# Reading a minibinder interface on a Robinsoniella DUF2383 protein

The binder covers a mostly helical surface of the DUF2383 domain-containing protein from Robinsoniella. This surface runs from an acidic end, through a middle of leucine and alanine, to a largely basic end.

Target sequence: MITNAEQEILYGICKESKTALLDIHTILSKVYDDELALDLNLQAARYSRLEEKAADSLREKGISDTALKLGDRTKRWASLQAGTVFNVSTSHIADMMIQKKEERLTEVKKTVDHNPVVHNMVYELAEEFLGFEEDTIRILKSYL

Starting 64-residue minibinder: DEEERRFRAAAEELVREAGDLDLPPSFRRTIERAGADAERGELTLEEYVAVLRAVLARFRARQQ

Predicted starting complex, target first:
Amino acid sequence: MITNAEQEILYGICKESKTALLDIHTILSKVYDDELALDLNLQAARYSRLEEKAADSLREKGISDTALKLGDRTKRWASLQAGTVFNVSTSHIADMMIQKKEERLTEVKKTVDHNPVVHNMVYELAEEFLGFEEDTIRILKSYL
Amino acid sequence: DEEERRFRAAAEELVREAGDLDLPPSFRRTIERAGADAERGELTLEEYVAVLRAVLARFRARQQ
């Protein structure tokens, strides 16, 4: 049985991973630079895996996929479309992705800080998420 | 188990195919990162195969 604190952390990872995956898919067709496109594609695969790990843990405790809906995906998708600029440079794409990653890093760190847990599988998944964000921020900075 | 063996075989074949190509360093680096991620359980074999296919597809499109 997972605790309420563990559930909040898993929910946060699932939500932020879903958001990140959608953000990448929105911009990927606009990425001309092969290296950045390959990096972002691998990152999307990693976010998909992180989301699935978190969702699987929640499902084991009786939380259905329907209950994992994290807000209006149509509204988020429309907002990204409205804010998209044409002629986006490689460095601009990298900078925007870094800013989004820093926001996700802050949100997940805050969730972990407000929901102390023992060093278990949920804690390790949170560390995997945070480490992934930090590592990929470093990678993206090479494009600035 | 049987599905896992299928994806492992596909991954091995794709890695051999990549080795026969003169891939730019960045394409090779992505393959290496994806492999390391799969070894750590941070990607499934199916996801690893999908990444490998995407890398090779982009390389082939670039050659035209």

All structures and binding effects here are computed predictions, with no experimental measurement behind them. Each variant makes substitutions in the current lead, the best binder so far, which at first is the starting design.

## Helix 3 at the acidic end

What does R58D, late in binder helix 3, do?

The predicted effect is strongly negative. Binder R58 forms a salt bridge with target D34, lies against target D34 and A37, and hydrogen-bonds to the backbone of target V31 and Y32. The variant cannot be placed reliably, plausibly because aspartate cannot donate those hydrogen bonds and brings negative charge to an acidic patch.

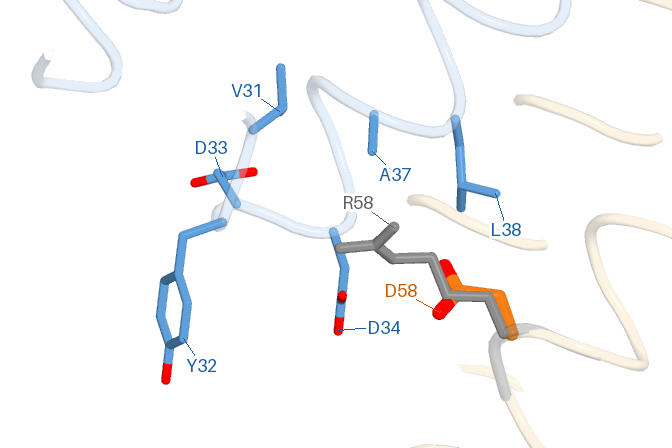
R58D laid onto the earlier pose, with the old side chain gray, the new one orange and target residues including V31, Y32 and D34 blue. Each close-up shows one of several predicted models, with close polar atoms joined by dashes; the text follows the consensus of the predictions, so the two can differ.

How does R58Q fare at the same position?

Its predicted effect is also strongly negative. Glutamine hydrogen-bonds to the backbone of target D34 and touches target L38, but the salt bridge and original backbone bonds disappear. Polarity alone seems unable to replace arginine's reach and charge.

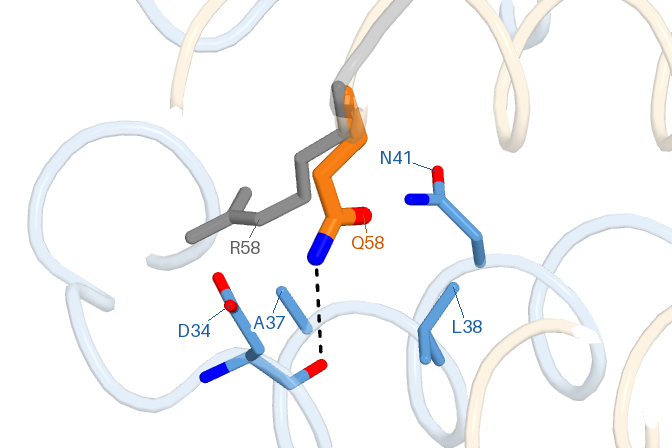
R58Q near target D34, A37, L38 and N41, with the old binder laid onto the new pose.

## Across the binder's helices

What follows from F27I+D37F, both in helix 2?

The predicted effect is negative. Binder F27 rests against target D34 and L38, whereas isoleucine reaches only D34. Binder position 37 exchanges its salt bridge with target R46 for contact with target L42, and the binder shifts. Either substitution could be responsible.

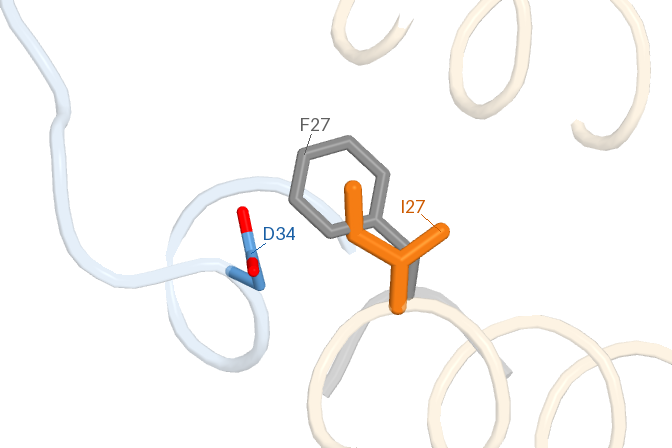
F27I beside target D34, with the old binder laid onto the new pose.

What about F27L+E47R, in helices 2 and 3?

Together they have a strongly negative predicted effect, and no dependable binding arrangement emerges. Leucine may fill the space beside target D34 and L38 less well than phenylalanine, while binder R47 would put positive charge next to target R49. Their contributions cannot be separated.

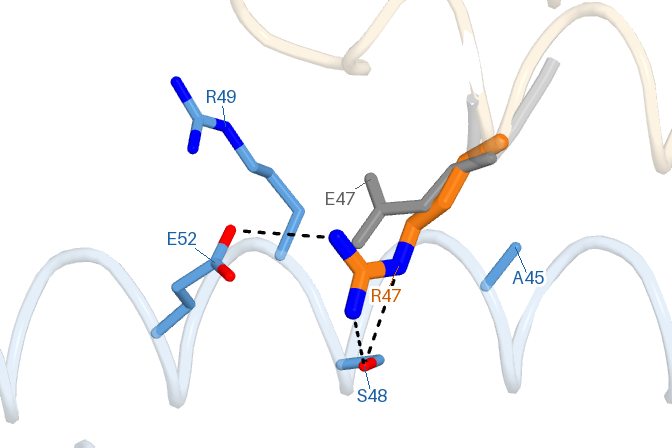
E47R with target A45, S48, R49 and E52.

How does D37L in helix 2 compare with the current lead?

The effect is predicted to be negative. Leucine sits against target L42 and R46 but cannot make aspartate's salt bridge to R46. The nonpolar contact, along with new hydrogen bonds elsewhere, apparently fails to repay that loss.

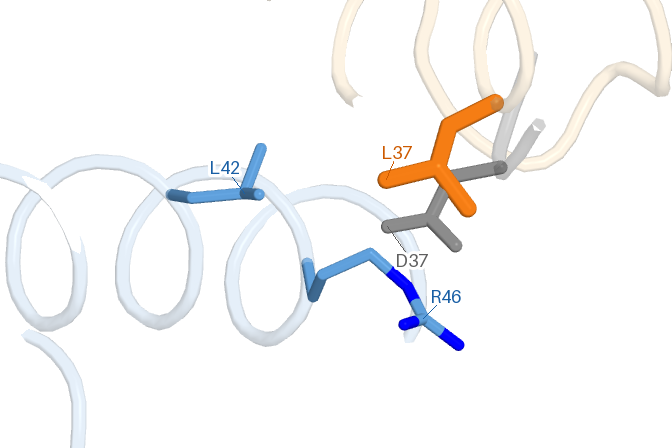
D37L with target L42 and R46.

Does E12A in helix 1 make a difference?

The predicted effect is neutral, and the substitution is not kept. Neither side chain makes lasting contact with the target, which fits the unchanged result.

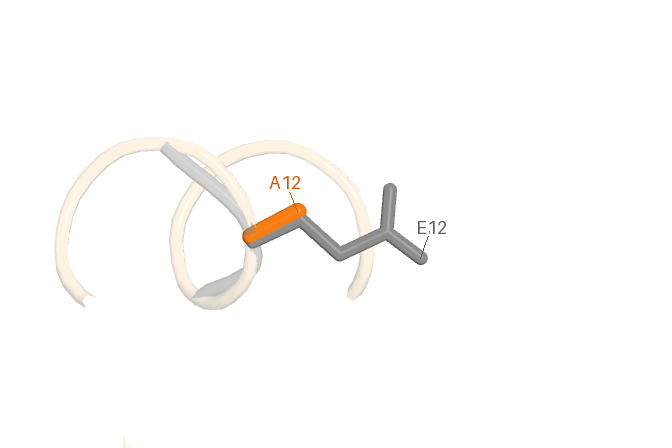
E12A with the old binder laid onto the new pose and no target residue near enough to draw.

What happens with D37K, back in helix 2?

A strongly negative effect is predicted. The salt bridge to target R46 is gone, and the binder adopts a different pose, with lysine pairing with target E35 and touching target L38. Repulsion from target R46 may disfavor the original arrangement. A new salt bridge therefore need not mean a better design.

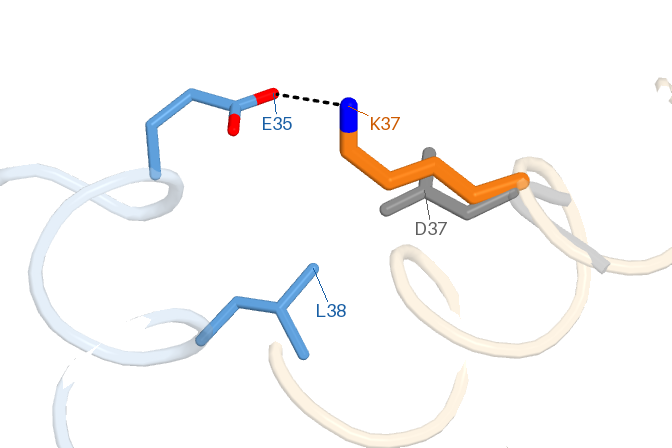
D37K near target E35 and L38, with the old binder laid onto the new pose.

How does the design respond to R58P in helix 3?

The predicted effect is strongly negative, and the binder's placement becomes uncertain. Proline cannot reproduce arginine's bonds to target V31, Y32 and D34. Lacking a backbone amide hydrogen, it may also distort the helix.

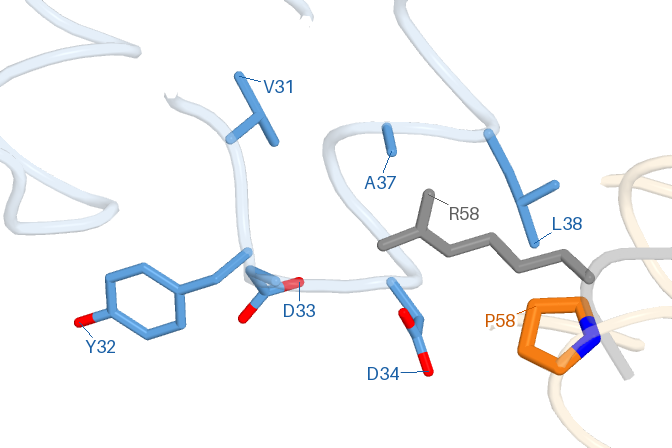
R58P with target residues including V31, Y32, D34 and A37.

What does E47I, early in helix 3, bring?

It brings a negative predicted effect. Binder E47 lies against target R49, close to the like charge of target E52. Isoleucine removes that charge and touches target A45, S48 and R49, so the contacts do not readily explain the decline. This polar neighborhood may prefer a polar side chain.

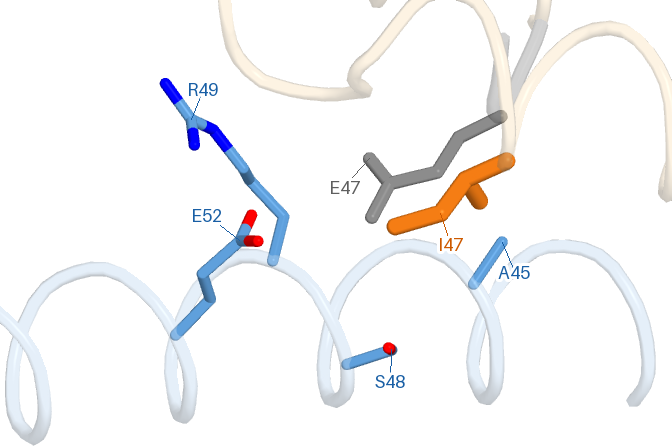
E47I with target A45, S48, R49 and E52.

## The middle of the interface and its flanks

What is the outcome of A54V in helix 3?

The predicted effect is positive, and this variant becomes the current lead. Alanine only grazes target N41, while valine's extra methyl groups settle against it. The gain probably comes from filling a small gap.

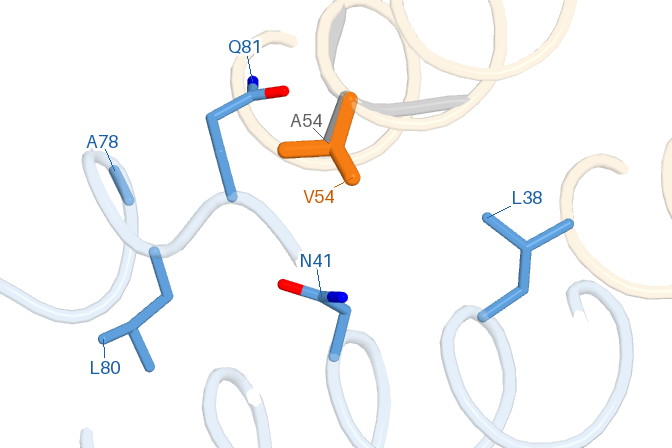
A54V near target L38, N41 and Q81, with the old binder laid onto the new pose.

How does R29L+R33H in helix 2 fare?

For this pair the predicted effect is strongly negative. In the current lead, binder R29 forms a salt bridge with target E35, and binder R33 with target D39. The variant has no trustworthy docked position. Leucine is uncharged and histidine mostly so, making lost charge pairing a likely cause, though neither substitution is tested alone.

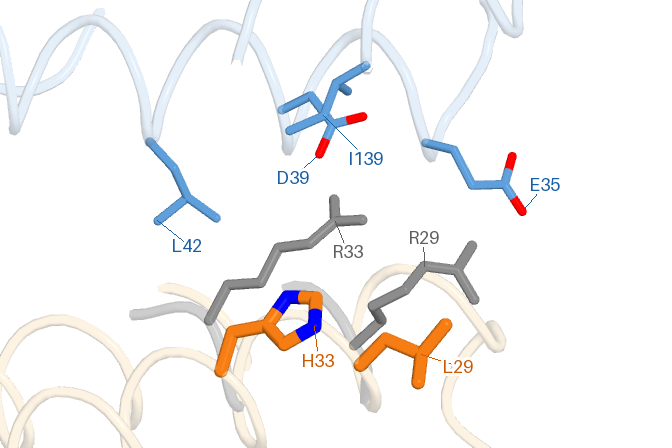
R29L+R33H with target E35, D39, L42 and I139.

What does A34E in helix 2 do?

Its predicted effect is strongly negative. Binder A34 just brushes target L42, and with glutamate the complex cannot be modelled with confidence. A longer, charged side chain may be hard to accommodate beside that leucine.

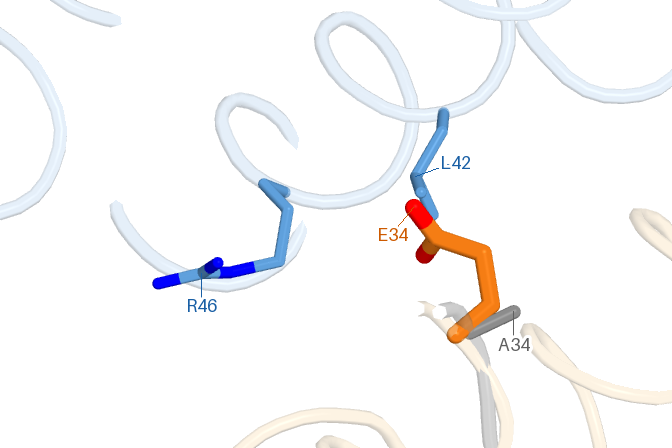
A34E laid onto the earlier pose near target L42 and R46.

And A34Y at the same site?

Again the predicted effect is strongly negative, with no reliable placement. Since both an acid and an uncharged aromatic ring fare poorly, limited room near target L42 is a reasonable inference. A light contact does not always signal space to fill.

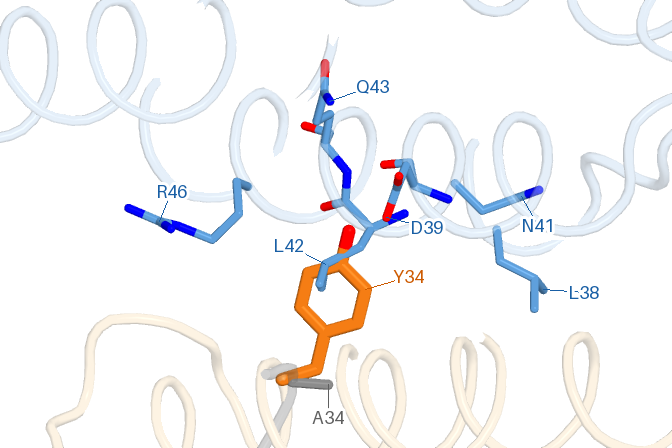
A34Y laid onto the earlier pose near target residues including L38, L42 and R46.

## Around the basic end

What comes of D37L+Q63R, in helix 2 and at the tip of helix 3?

The combination has a strongly negative predicted effect. Leucine again contacts target L42 and R46 without the salt bridge, while binder position 63 has no persistent target contact before or after. The drop exceeds that of D37L alone, but the current lead has changed too, so Q63R cannot simply be blamed.

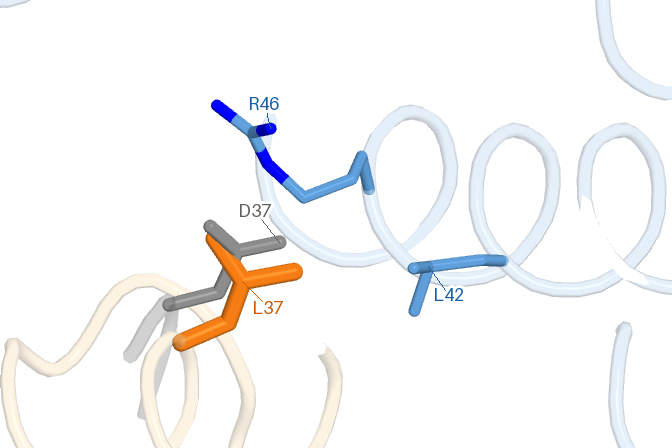
D37L beside target L42 and R46.

How does L43W, in the loop between helices 2 and 3, turn out?

The effect is predicted to be strongly negative. Binder L43 nestles against target A45 and R46, whereas the tryptophan variant finds no convincing pose. Its indole ring is probably too bulky for the site.

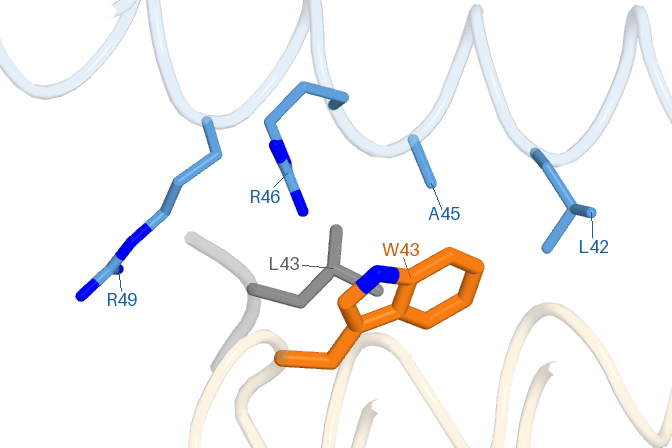
L43W with target L42, A45, R46 and R49.

What does L45Y+E47Q, at the start of helix 3, do?

The predicted effect is positive, and both substitutions join A54V in the current lead. Binder E47 had formed a salt bridge with target R49 in the preceding lead. Glutamine gives that up but stays against R49 and hydrogen-bonds to target S48 and E52. Neither leucine nor tyrosine at binder position 45 keeps contact with the target. The neutral amide, able to donate and accept hydrogen bonds, is a plausible explanation, but no variant isolates it.

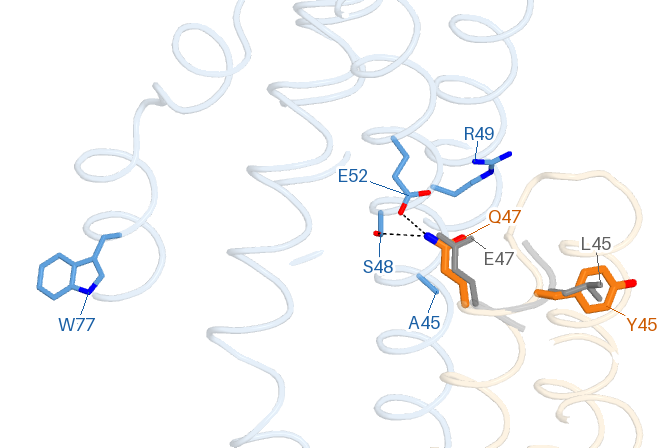
L45Y+E47Q with target A45, S48, R49, E52 and W77.

What is the effect of E42Q, in the loop before helix 3?

Essentially no change is predicted, and the current lead stays. Glutamine still lies against target R46 and E128. Losing the salt bridge to R46 may be offset by relieving repulsion from E128.

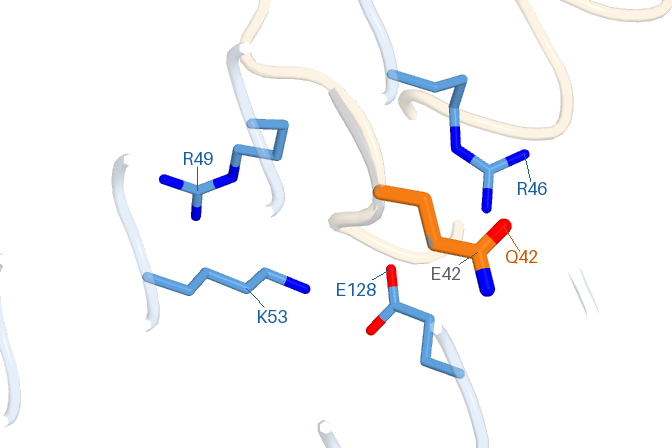
E42Q with target R46, R49, K53 and E128.

## The whole interface

The best design carries L45Y+E47Q+A54V. Relative to the start, the predicted effect is strongly positive, and the interface is modelled with confidence.

Final sequence: DEEERRFRAAAEELVREAGDLDLPPSFRRTIERAGADAERGELTYEQYVAVLRVVLARFRARQQ

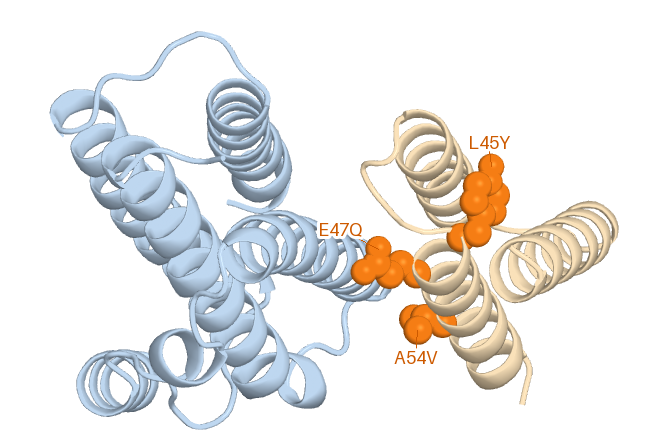
The final complex, with the target pale blue, the binder pale orange and the side chains changed by L45Y+E47Q+A54V as orange spheres.

The predictions favor complementary charges at the ends of this surface. At the acidic end, binder R58 reaches target D34 and the nearby backbone, binder R62 also pairs with D34, and binder R33 pairs with target D39. At the basic end, binder D37 pairs with target R46.

Between them, the favored design lays binder F27 and T30 against target L38, binder V51 against target L42, and binder L43 against target A45 and R46. The predictions prefer valine at binder position 54, beside target N41, and a small alanine at binder position 34. They also favor a hydrogen-bonding glutamine at binder position 47, at least together with binder Y45.

They argue against removing or reversing the charges of binder R58 and D37, putting large side chains at binder positions 34 and 43, and placing nonpolar isoleucine at binder position 47.